Engineer: The target is rubredoxin from Rhodospirillaceae: MSETALPLAPAVARDPDGALALWVCNRCGHVYSPGEGEPLQDIPPGVPFEHLPEDWLCPHCGAPHSLFIH

The starting binder is an antibody Fv: VH: EVQLVQSGAEVKKPGESLKISCKGSGYIFTHALIGWVRQMPGKGLEWMGDIFPENSKTTYSEKFKVQVTISADKSISTAYLQWSSLKASDTAMYYCARDGEREEKLSAGVLEYWGQGTLVTVSS VL: DIVMTQTPLSLSVTPGQPASISCRSSQSLLYSKGNSLLHWYLQKPGQSPQLLIYKVSNRASGVPDRFSGSGSGTDFTLKISRVEAEDVGVYYCSQSLELPFTFGQGTKVEIK

In silico complex, binder last:
Amino acid sequence: MSETALPLAPAVARDPDGALALWVCNRCGHVYSPGEGEPLQDIPPGVPFEHLPEDWLCPHCGAPHSLFIH
Amino acid sequence: EVQLVQSGAEVKKPGESLKISCKGSGYIFTHALIGWVRQMPGKGLEWMGDIFPENSKTTYSEKFKVQVTISADKSISTAYLQWSSLKASDTAMYYCARDGEREEKLSAGVLEYWGQGTLVTVSS
Amino acid sequence: DIVMTQTPLSLSVTPGQPASISCRSSQSLLYSKGNSLLHWYLQKPGQSPQLLIYKVSNRASGVPDRFSGSGSGTDFTLKISRVEAEDVGVYYCSQSLELPFTFGQGTKVEIK
């Protein structure tokens, strides 16, 4: 089994609600990008916002996921 | 030691402008939000809004959105609350509070440090 | 807006006796399983508010262990196991799940 066998990620350009959509903290403006992940809370690249641990908080201001918008 | 030091009490007349200040020290000012809380005489606490000094992003309670302006000058670690035209109903104590400090990893809206308050009296 | 309702609004307590303050929210304050964004503040006479408890049950730095918080979702309680003279003031619950952040009306605690 090879990591290079993973399927191509779907295009995100026309669907802001897609799995690769950026989410923005409505408090401080921090952007969660699935492509970058979030290393301070051990989130690898490729995790959609909807799949973040339920106790995940904005790394800049502590906002819960309910205060993020896309 | 984290401190928030507010400007002194104000006595104003209706229609006058006012800008009060909150200077933060003992932490990295751009790593936390500053929120403003109103307490009318004999009443409870009301969250007015906040600002993230790093980028000046502001959030307002709808009740206060057109009543006040929140701003900050990160070069002097100071946040501001201002009115363009005061009303008698603006008579209250105004507190600033630090929120969302990055290194402490506290959740949003946990107001751990408060200023001493600025009493604003507006009377004709 | 999430409405926070405190009961009682006033409480007169004999020194050394327990006190209990209830806070109810109009909507669930859960942000994750078992985690509610409910906080408690004390405003002593003539002073700024001070944080007592955050996220239901975590005592802020320097807060004595006679203060404890409990609850989940919509119903929360602050307990003082033995009230002391320095505990006099107005207690506020607050929520930070949704904007605008909101406070309860306050509960005034005094010694009788």
């Amino acid at each position: 089994m090879s990591e290079t066998a993973l399927p191509l990620a779907p295009a995100v350009a026309r669907d802001p609600d897609g799995a690769l959509a950026l989410w923005v903290c409505n408090r401080c403006g921090h952007v969660y990008s699935p492509g970058e992940g979030e290393p301070l809370q051990d989130i690898p690249p490729g995790v959609p916002f909807e799949h973040l641990p339920e106790d995940w908080l904005c790394p800049h201001c502590g906002a819960p996921h309910s205060l993020f918008i896309h | 030691e984290v401190q928030l030091v507010q400007s002194g009490a104000e006595v104003k007349k209706p229609g006058e402008s006012l800008k009060i200040s909150c200077k933060g020290s003992g932490y990295i000012f751009t790593h936390a939000l500053i929120g403003w809380v109103r307490q009318m005489p004999g009443k409870g606490l009301e969250w007015m809004g906040d600002i993230f000094p790093e980028n000046s992003k502001t959030t307002y309670s709808e009740k206060f959105k057109v009543q006040v302006t929140i701003s900050a000058d990160k070069s002097i670690s100071t946040a501001y609350l201002q009115w363009s035209s005061l009303k008698a109903s603006d008579t209250a104590m105004y507190y600033c509070a630090r929120d969302g400090e990055r290194e402490e990893k506290l959740s949003a809206g946990v107001l751990e440090y408060w200023g001493q308050g600025t009493l604003v009296t507006v009377s004709s | 807006d999430i409405v926070m309702t405190q009961t009682p609004l006033s409480l007169s307590v004999t020194p050394g006796q327990p006190a209990s303050i209830s806070c109810r929210s109009s909507q669930s304050l859960l942000y994750s399983k078992g985690n509610s964004l409910l906080h408690w503040y004390l405003q002593k006479p003539g002073q700024s508010p001070q944080l007592l408890i955050y996220k239901v049950s975590n005592r802020a730095s320097g807060v004595p262990d006679r203060f404890s918080g409990s609850g989940s979702g919509t119903d929360f309680t602050l307990k003082i196991s033995r009230v002391e003279a320095e505990d006099v003031g107005v207690y506020y619950c607050s929520q930070s799940l949704e904007l605008p952040f909101t406070f309860g009306q306050g509960t005034k605690v005094e010694i009788k």

Where do they meet?

Analyst: Mostly on the target's loops, around R27 and C28 and from E54 to P64, plus the helical S66 and L67. Binder residues carry H: or L: for the heavy or light chain, target residues have no prefix, and numbering is sequential along each chain. All structures and binding effects here are computed predictions, not experimental measurements.

Engineer: What does H:K57F/L:L97I do in the first round?

Analyst: It is predicted to strengthen binding, and both substitutions carry forward. In CDR-H2, H:F57 lies along N26 through G29 as the lysine did, and a flat ring may cover that stretch better than a flexible, charged chain. In CDR-L3, L:I97 keeps the backbone hydrogen bond to S66 and adds contact with P64, while H:R102 leaves H60. Neither substitution can be credited alone.

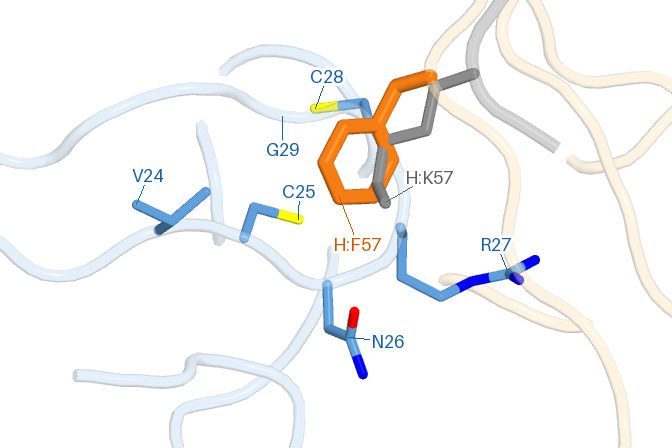
H:K57F beside V24 through G29, with the old side chain gray, the new one orange and target residues blue. Throughout, dashed lines are the polar contacts of just the one model drawn; the text follows the consensus of the predictions, so the two can differ.

Engineer: What about H:F52N on top of that?

Analyst: Predicted binding strengthens, making this the best design so far. The CDR-H2 phenylalanine simply rested against C28, whereas asparagine also hydrogen-bonds to its backbone. H:L33 now reaches C28 too, and H:R102 bonds to H60. A small amide plausibly suits this spot because it can pair with exposed backbone.

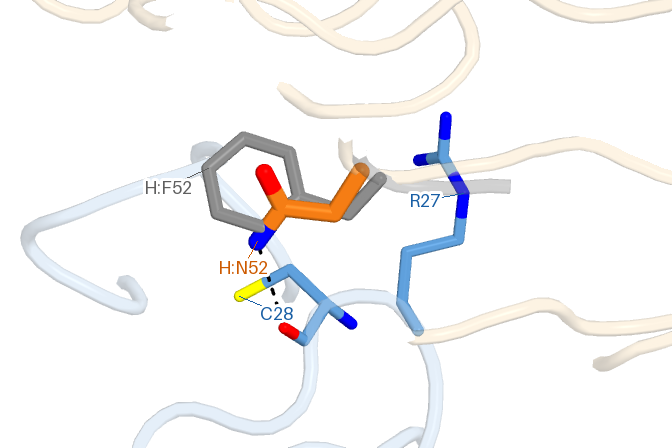
H:F52N with target residues R27 and C28.

Engineer: And H:E101G, in CDR-H3?

Analyst: Predicted binding is essentially unchanged, so the glutamate stays. It has no persistent contact with the target, and glycine only grazes H60, which suggests this side chain contributes little.

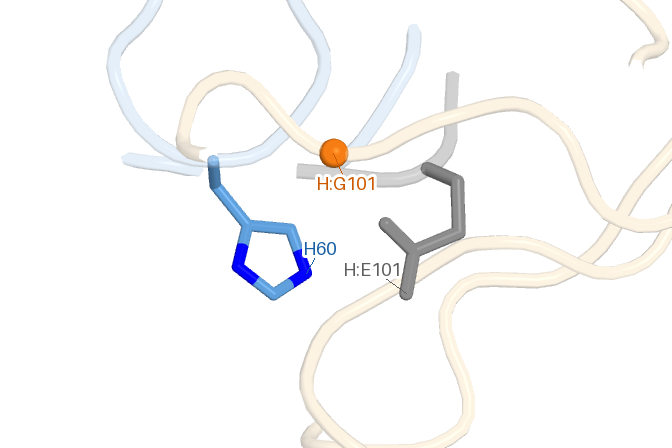
H:E101G with target residue H60.

Engineer: How does L:Y31K fare?

Analyst: It is predicted to weaken binding and is dropped. The CDR-L1 tyrosine spans D55, L57 and P64, while lysine keeps only P64. Its neighbours suffer too: L:S32 loses D55, and L:K33 loses its backbone hydrogen bond to E54. The bond from H:R102 to H60 also goes. Despite the nearby acidic residues, a broad ring seems more useful here than a positive charge.

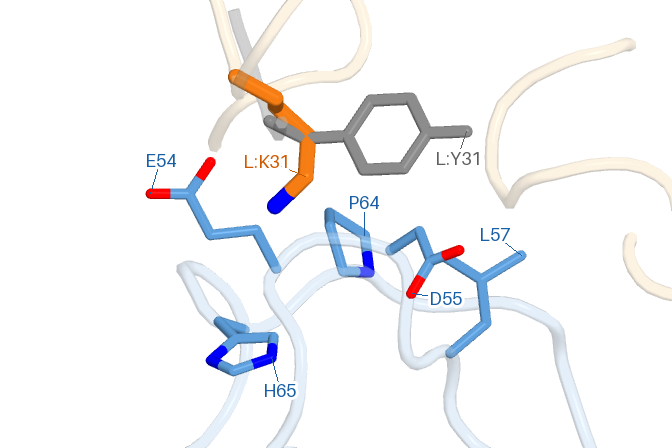
L:Y31K with target residues E54, D55, L57, P64 and H65.

Engineer: What happens with H:N52I?

Analyst: Binding is predicted to weaken sharply, so asparagine remains. Isoleucine cannot make the side-chain hydrogen bond to the C28 backbone, and the complex can no longer be modelled reliably. The original phenylalanine lacked that bond too, yet was accommodated, so isoleucine's branching close to the backbone may be an additional problem.

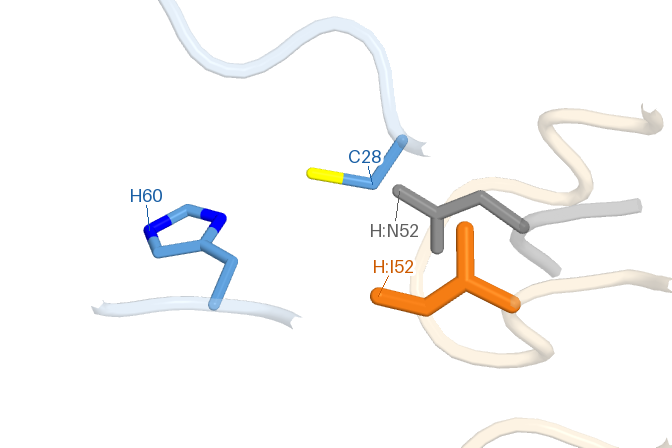
H:N52I with target residues C28 and H60.

Engineer: What does the pair H:L33F/L:S96P do?

Analyst: It is predicted to weaken binding greatly, and neither substitution is kept. Beforehand, H:L33 in CDR-H1 sits against R27 and C28, and L:S96 in CDR-L3 lightly brushes P64 and L67. Afterwards, the binder's placement is too uncertain to read contacts from. A bulkier ring or a proline-constrained loop could each be responsible, and this round cannot separate them.

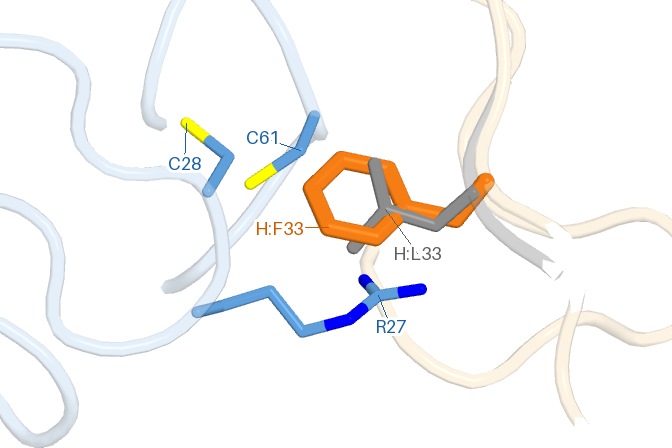
H:L33F, from the paired substitution, with target residues R27, C28 and C61.

Engineer: And H:L33F by itself?

Analyst: Predicted binding again weakens greatly, so leucine stays. No dependable arrangement replaces its contacts with R27 and C28, perhaps because the space there cannot take a rigid ring. This substitution is enough to do the damage, which leaves the effect of L:S96P unknown.

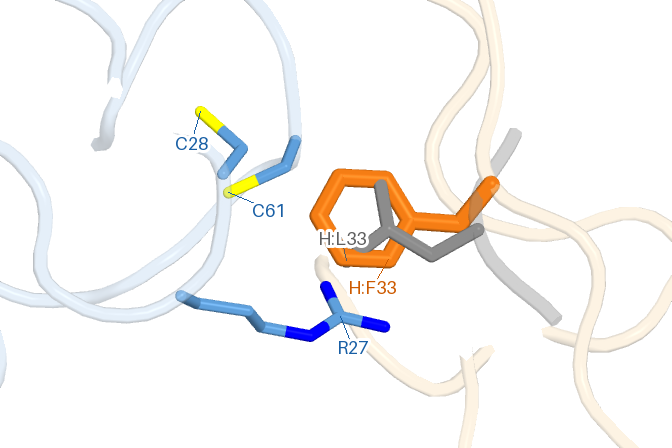
H:L33F alone, with target residues R27, C28 and C61.

Engineer: What comes of H:E103S?

Analyst: It is predicted to strengthen binding and joins the best design so far. Neither residue makes lasting contact with the target. Elsewhere in CDR-H3, H:A108 gains contact with R27, and H:R102 loses its hydrogen bond to H60. The contacts do not clearly explain the gain, though removing a charge may let the loop settle differently.

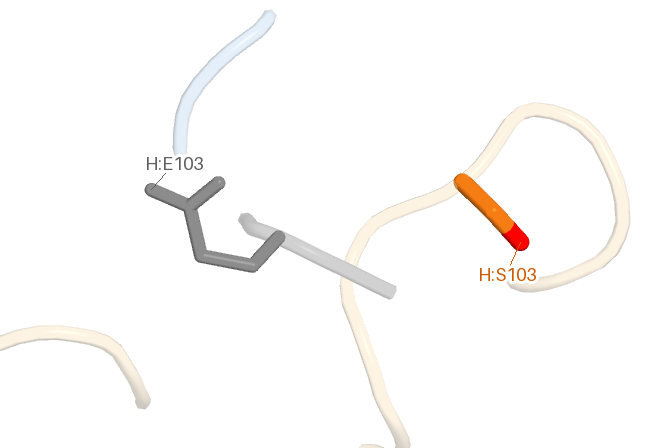
H:E103S, with the old binder overlaid on the new pose and no target residue close enough to draw.

Engineer: How about L:L99H, in CDR-L3?

Analyst: This weakens predicted binding and is set aside. Leucine only skims N26 and L67, whereas histidine presses against both and against R27. Meanwhile, H:D50 loses its close packing with R27. A more polar residue here may disturb the way the heavy chain holds that arginine, so added contact need not help.

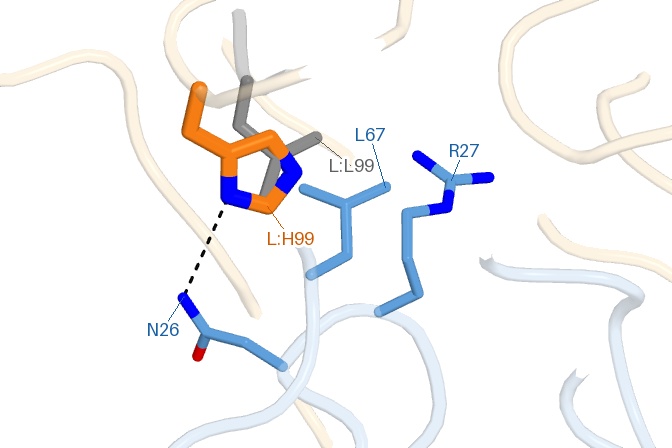
L:L99H with target residues N26, R27 and L67.

Engineer: What does H:L106T change?

Analyst: Predicted binding stays about level, and leucine is retained. Either residue makes only glancing contact with L57. H:R102 gains a hydrogen bond to the P59 backbone and contact with C61, but these bring no evident net benefit.

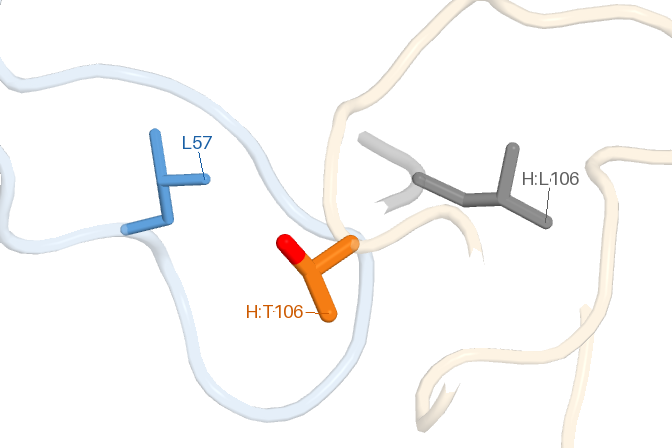
H:L106T with target residue L57.

Engineer: And L:S32T?

Analyst: It is predicted to weaken binding severely, so serine stays. In CDR-L1, serine fits against E54 and D55, while threonine keeps only E54. L:Y31 also loses D55, L:K33 loses its backbone hydrogen bond to E54, and L:I97 leaves P64, although L:L99 gains R27. The extra methyl group may be enough to push the loop off this acidic stretch.

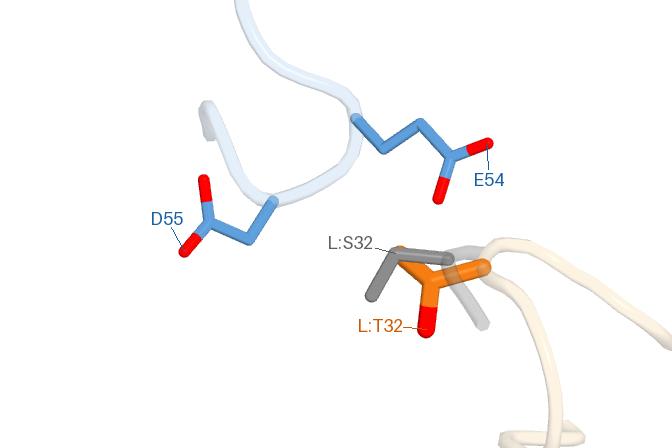
L:S32T with target residues E54 and D55.

Engineer: What is the effect of H:H31K, in CDR-H1?

Analyst: Binding is predicted to strengthen, giving a new best design so far. Histidine and lysine both sit at the fringe of H60, and the contact changes lie elsewhere. H:R102 settles against L57, and H:K105 and H:L106 reach L40. In exchange, H:D50 and H:A108 lose packing with R27, and H:A108 loses its backbone hydrogen bond with C61. Added positive charge may suit this acidic target, but the local contacts do not establish that.

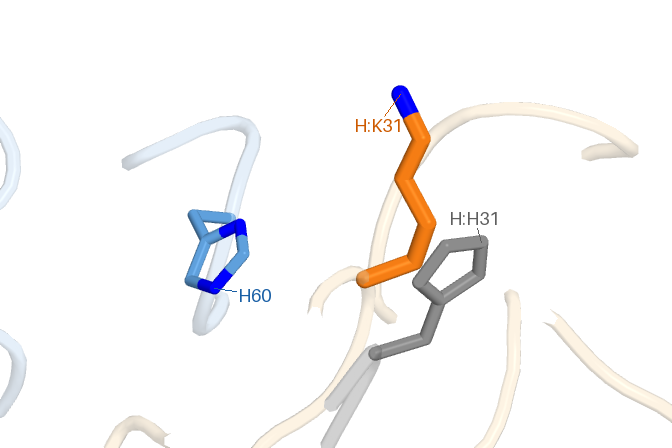
H:H31K with target residue H60.

Engineer: How does H:S107P turn out?

Analyst: It weakens predicted binding substantially and is discarded. The CDR-H3 serine makes a backbone-to-backbone hydrogen bond with P59 and nestles against H60 and C61. Proline merely brushes L57, C61 and G62, and the loop's recently gained packing with L40 and L57 disappears. New contacts from H:A108 to G62 and A63, and from H:D50 to R27, do not compensate. Proline has no backbone NH and restricts loop shape, either of which could break the pairing.

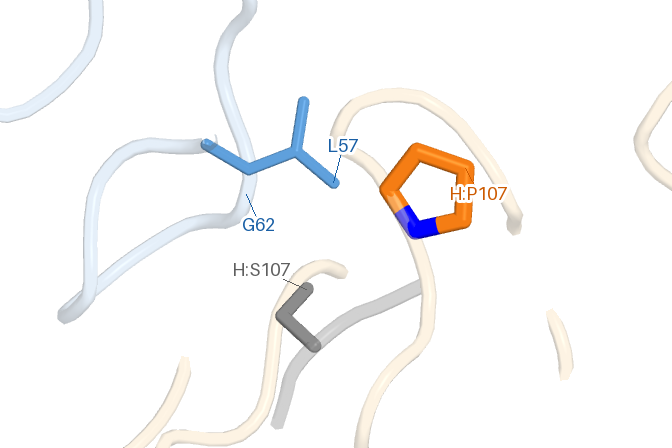
H:S107P with target residues L57 and G62, the old binder overlaid on the new pose.

Engineer: What about L:L99D?

Analyst: A large weakening of binding is predicted, so leucine remains. Aspartate turns a faint contact with N26 and R27 into a salt bridge with R27. However, H:L33 loses R27, H:R102 loses packing with L57, and H:K105 leaves L40, while CDR-H3 gains contacts at P59, C61 and G62. R27 already pairs with H:D50 and H:D99, so another carboxylate may cost more in repulsion and lost hydration than it returns. Together with the histidine result, this suggests a preference for a nonpolar residue here.

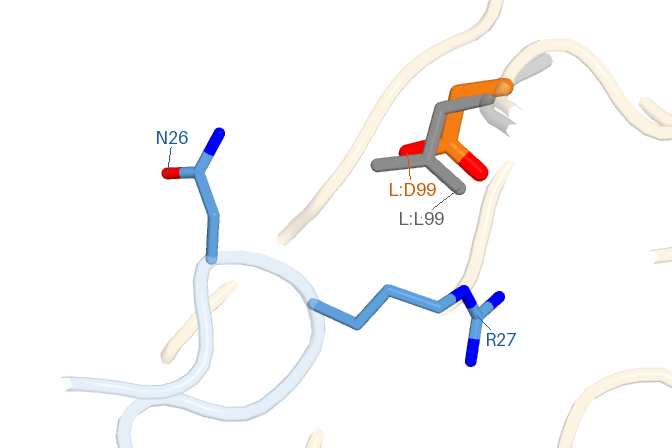
L:L99D with target residues N26 and R27.

Engineer: And H:R102W/L:S32F?

Analyst: The pair is predicted to weaken binding markedly and is not adopted. Tryptophan touches L57 and G62 but lacks arginine's hydrogen bond to the L57 backbone. Phenylalanine contacts E54 and D55, as serine did. H:K105 and H:L106 let go of L40, and H:L106 of Q41, despite gains elsewhere at R27, A63 and S66. Added bulk may displace the loops, but the loss cannot be assigned to either substitution.

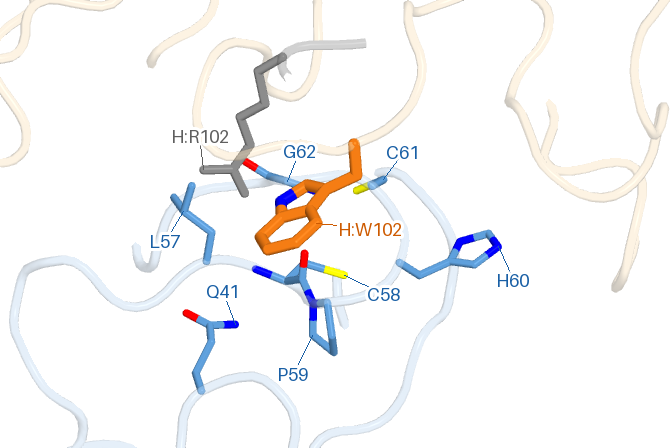
H:R102W with target residues Q41 and L57 through G62, the old binder overlaid on the new pose.

Engineer: Which design comes out best overall?

Analyst: The one carrying H:H31K/H:F52N/H:K57F/H:E103S/L:L97I, which is predicted to bind far more strongly than the start and has a confidently modelled interface: VH: EVQLVQSGAEVKKPGESLKISCKGSGYIFTKALIGWVRQMPGKGLEWMGDINPENSFTTYSEKFKVQVTISADKSISTAYLQWSSLKASDTAMYYCARDGERSEKLSAGVLEYWGQGTLVTVSS VL: DIVMTQTPLSLSVTPGQPASISCRSSQSLLYSKGNSLLHWYLQKPGQSPQLLIYKVSNRASGVPDRFSGSGSGTDFTLKISRVEAEDVGVYYCSQSIELPFTFGQGTKVEIK

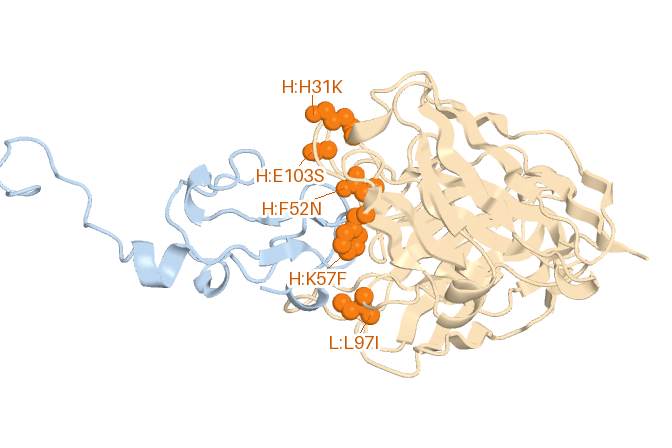
The whole final complex, with the target pale blue, the binder pale orange and side chains that differ from the start as orange spheres.

Engineer: So what does this target want from a binder?

Analyst: The predictions favor holding R27 with salt bridges from H:D50 and H:D99, flanked by nonpolar H:L33 and L:F101. Around C28, they favor the ring of H:F57 and the small amides H:N52 and H:N55, which bond to the target's backbone. In CDR-H3, H:S107 pairs with the P59 backbone and H:R102 with that of L57, while H:K105 and H:L106 cover L40. The light chain supplies aromatic L:Y31 across D55, L57 and P64, small L:S32 beside E54, and aliphatic L:I97 against P64. At the margins, H:K31 and H:S103 are favored, apparently for indirect reasons.

The predictions argue against a ring replacing H:L33, isoleucine replacing H:N52, threonine replacing L:S32, proline replacing H:S107, lysine replacing L:Y31, and polar residues replacing L:L99. A new contact, even a salt bridge, can accompany weaker predicted binding when the surrounding contacts give way.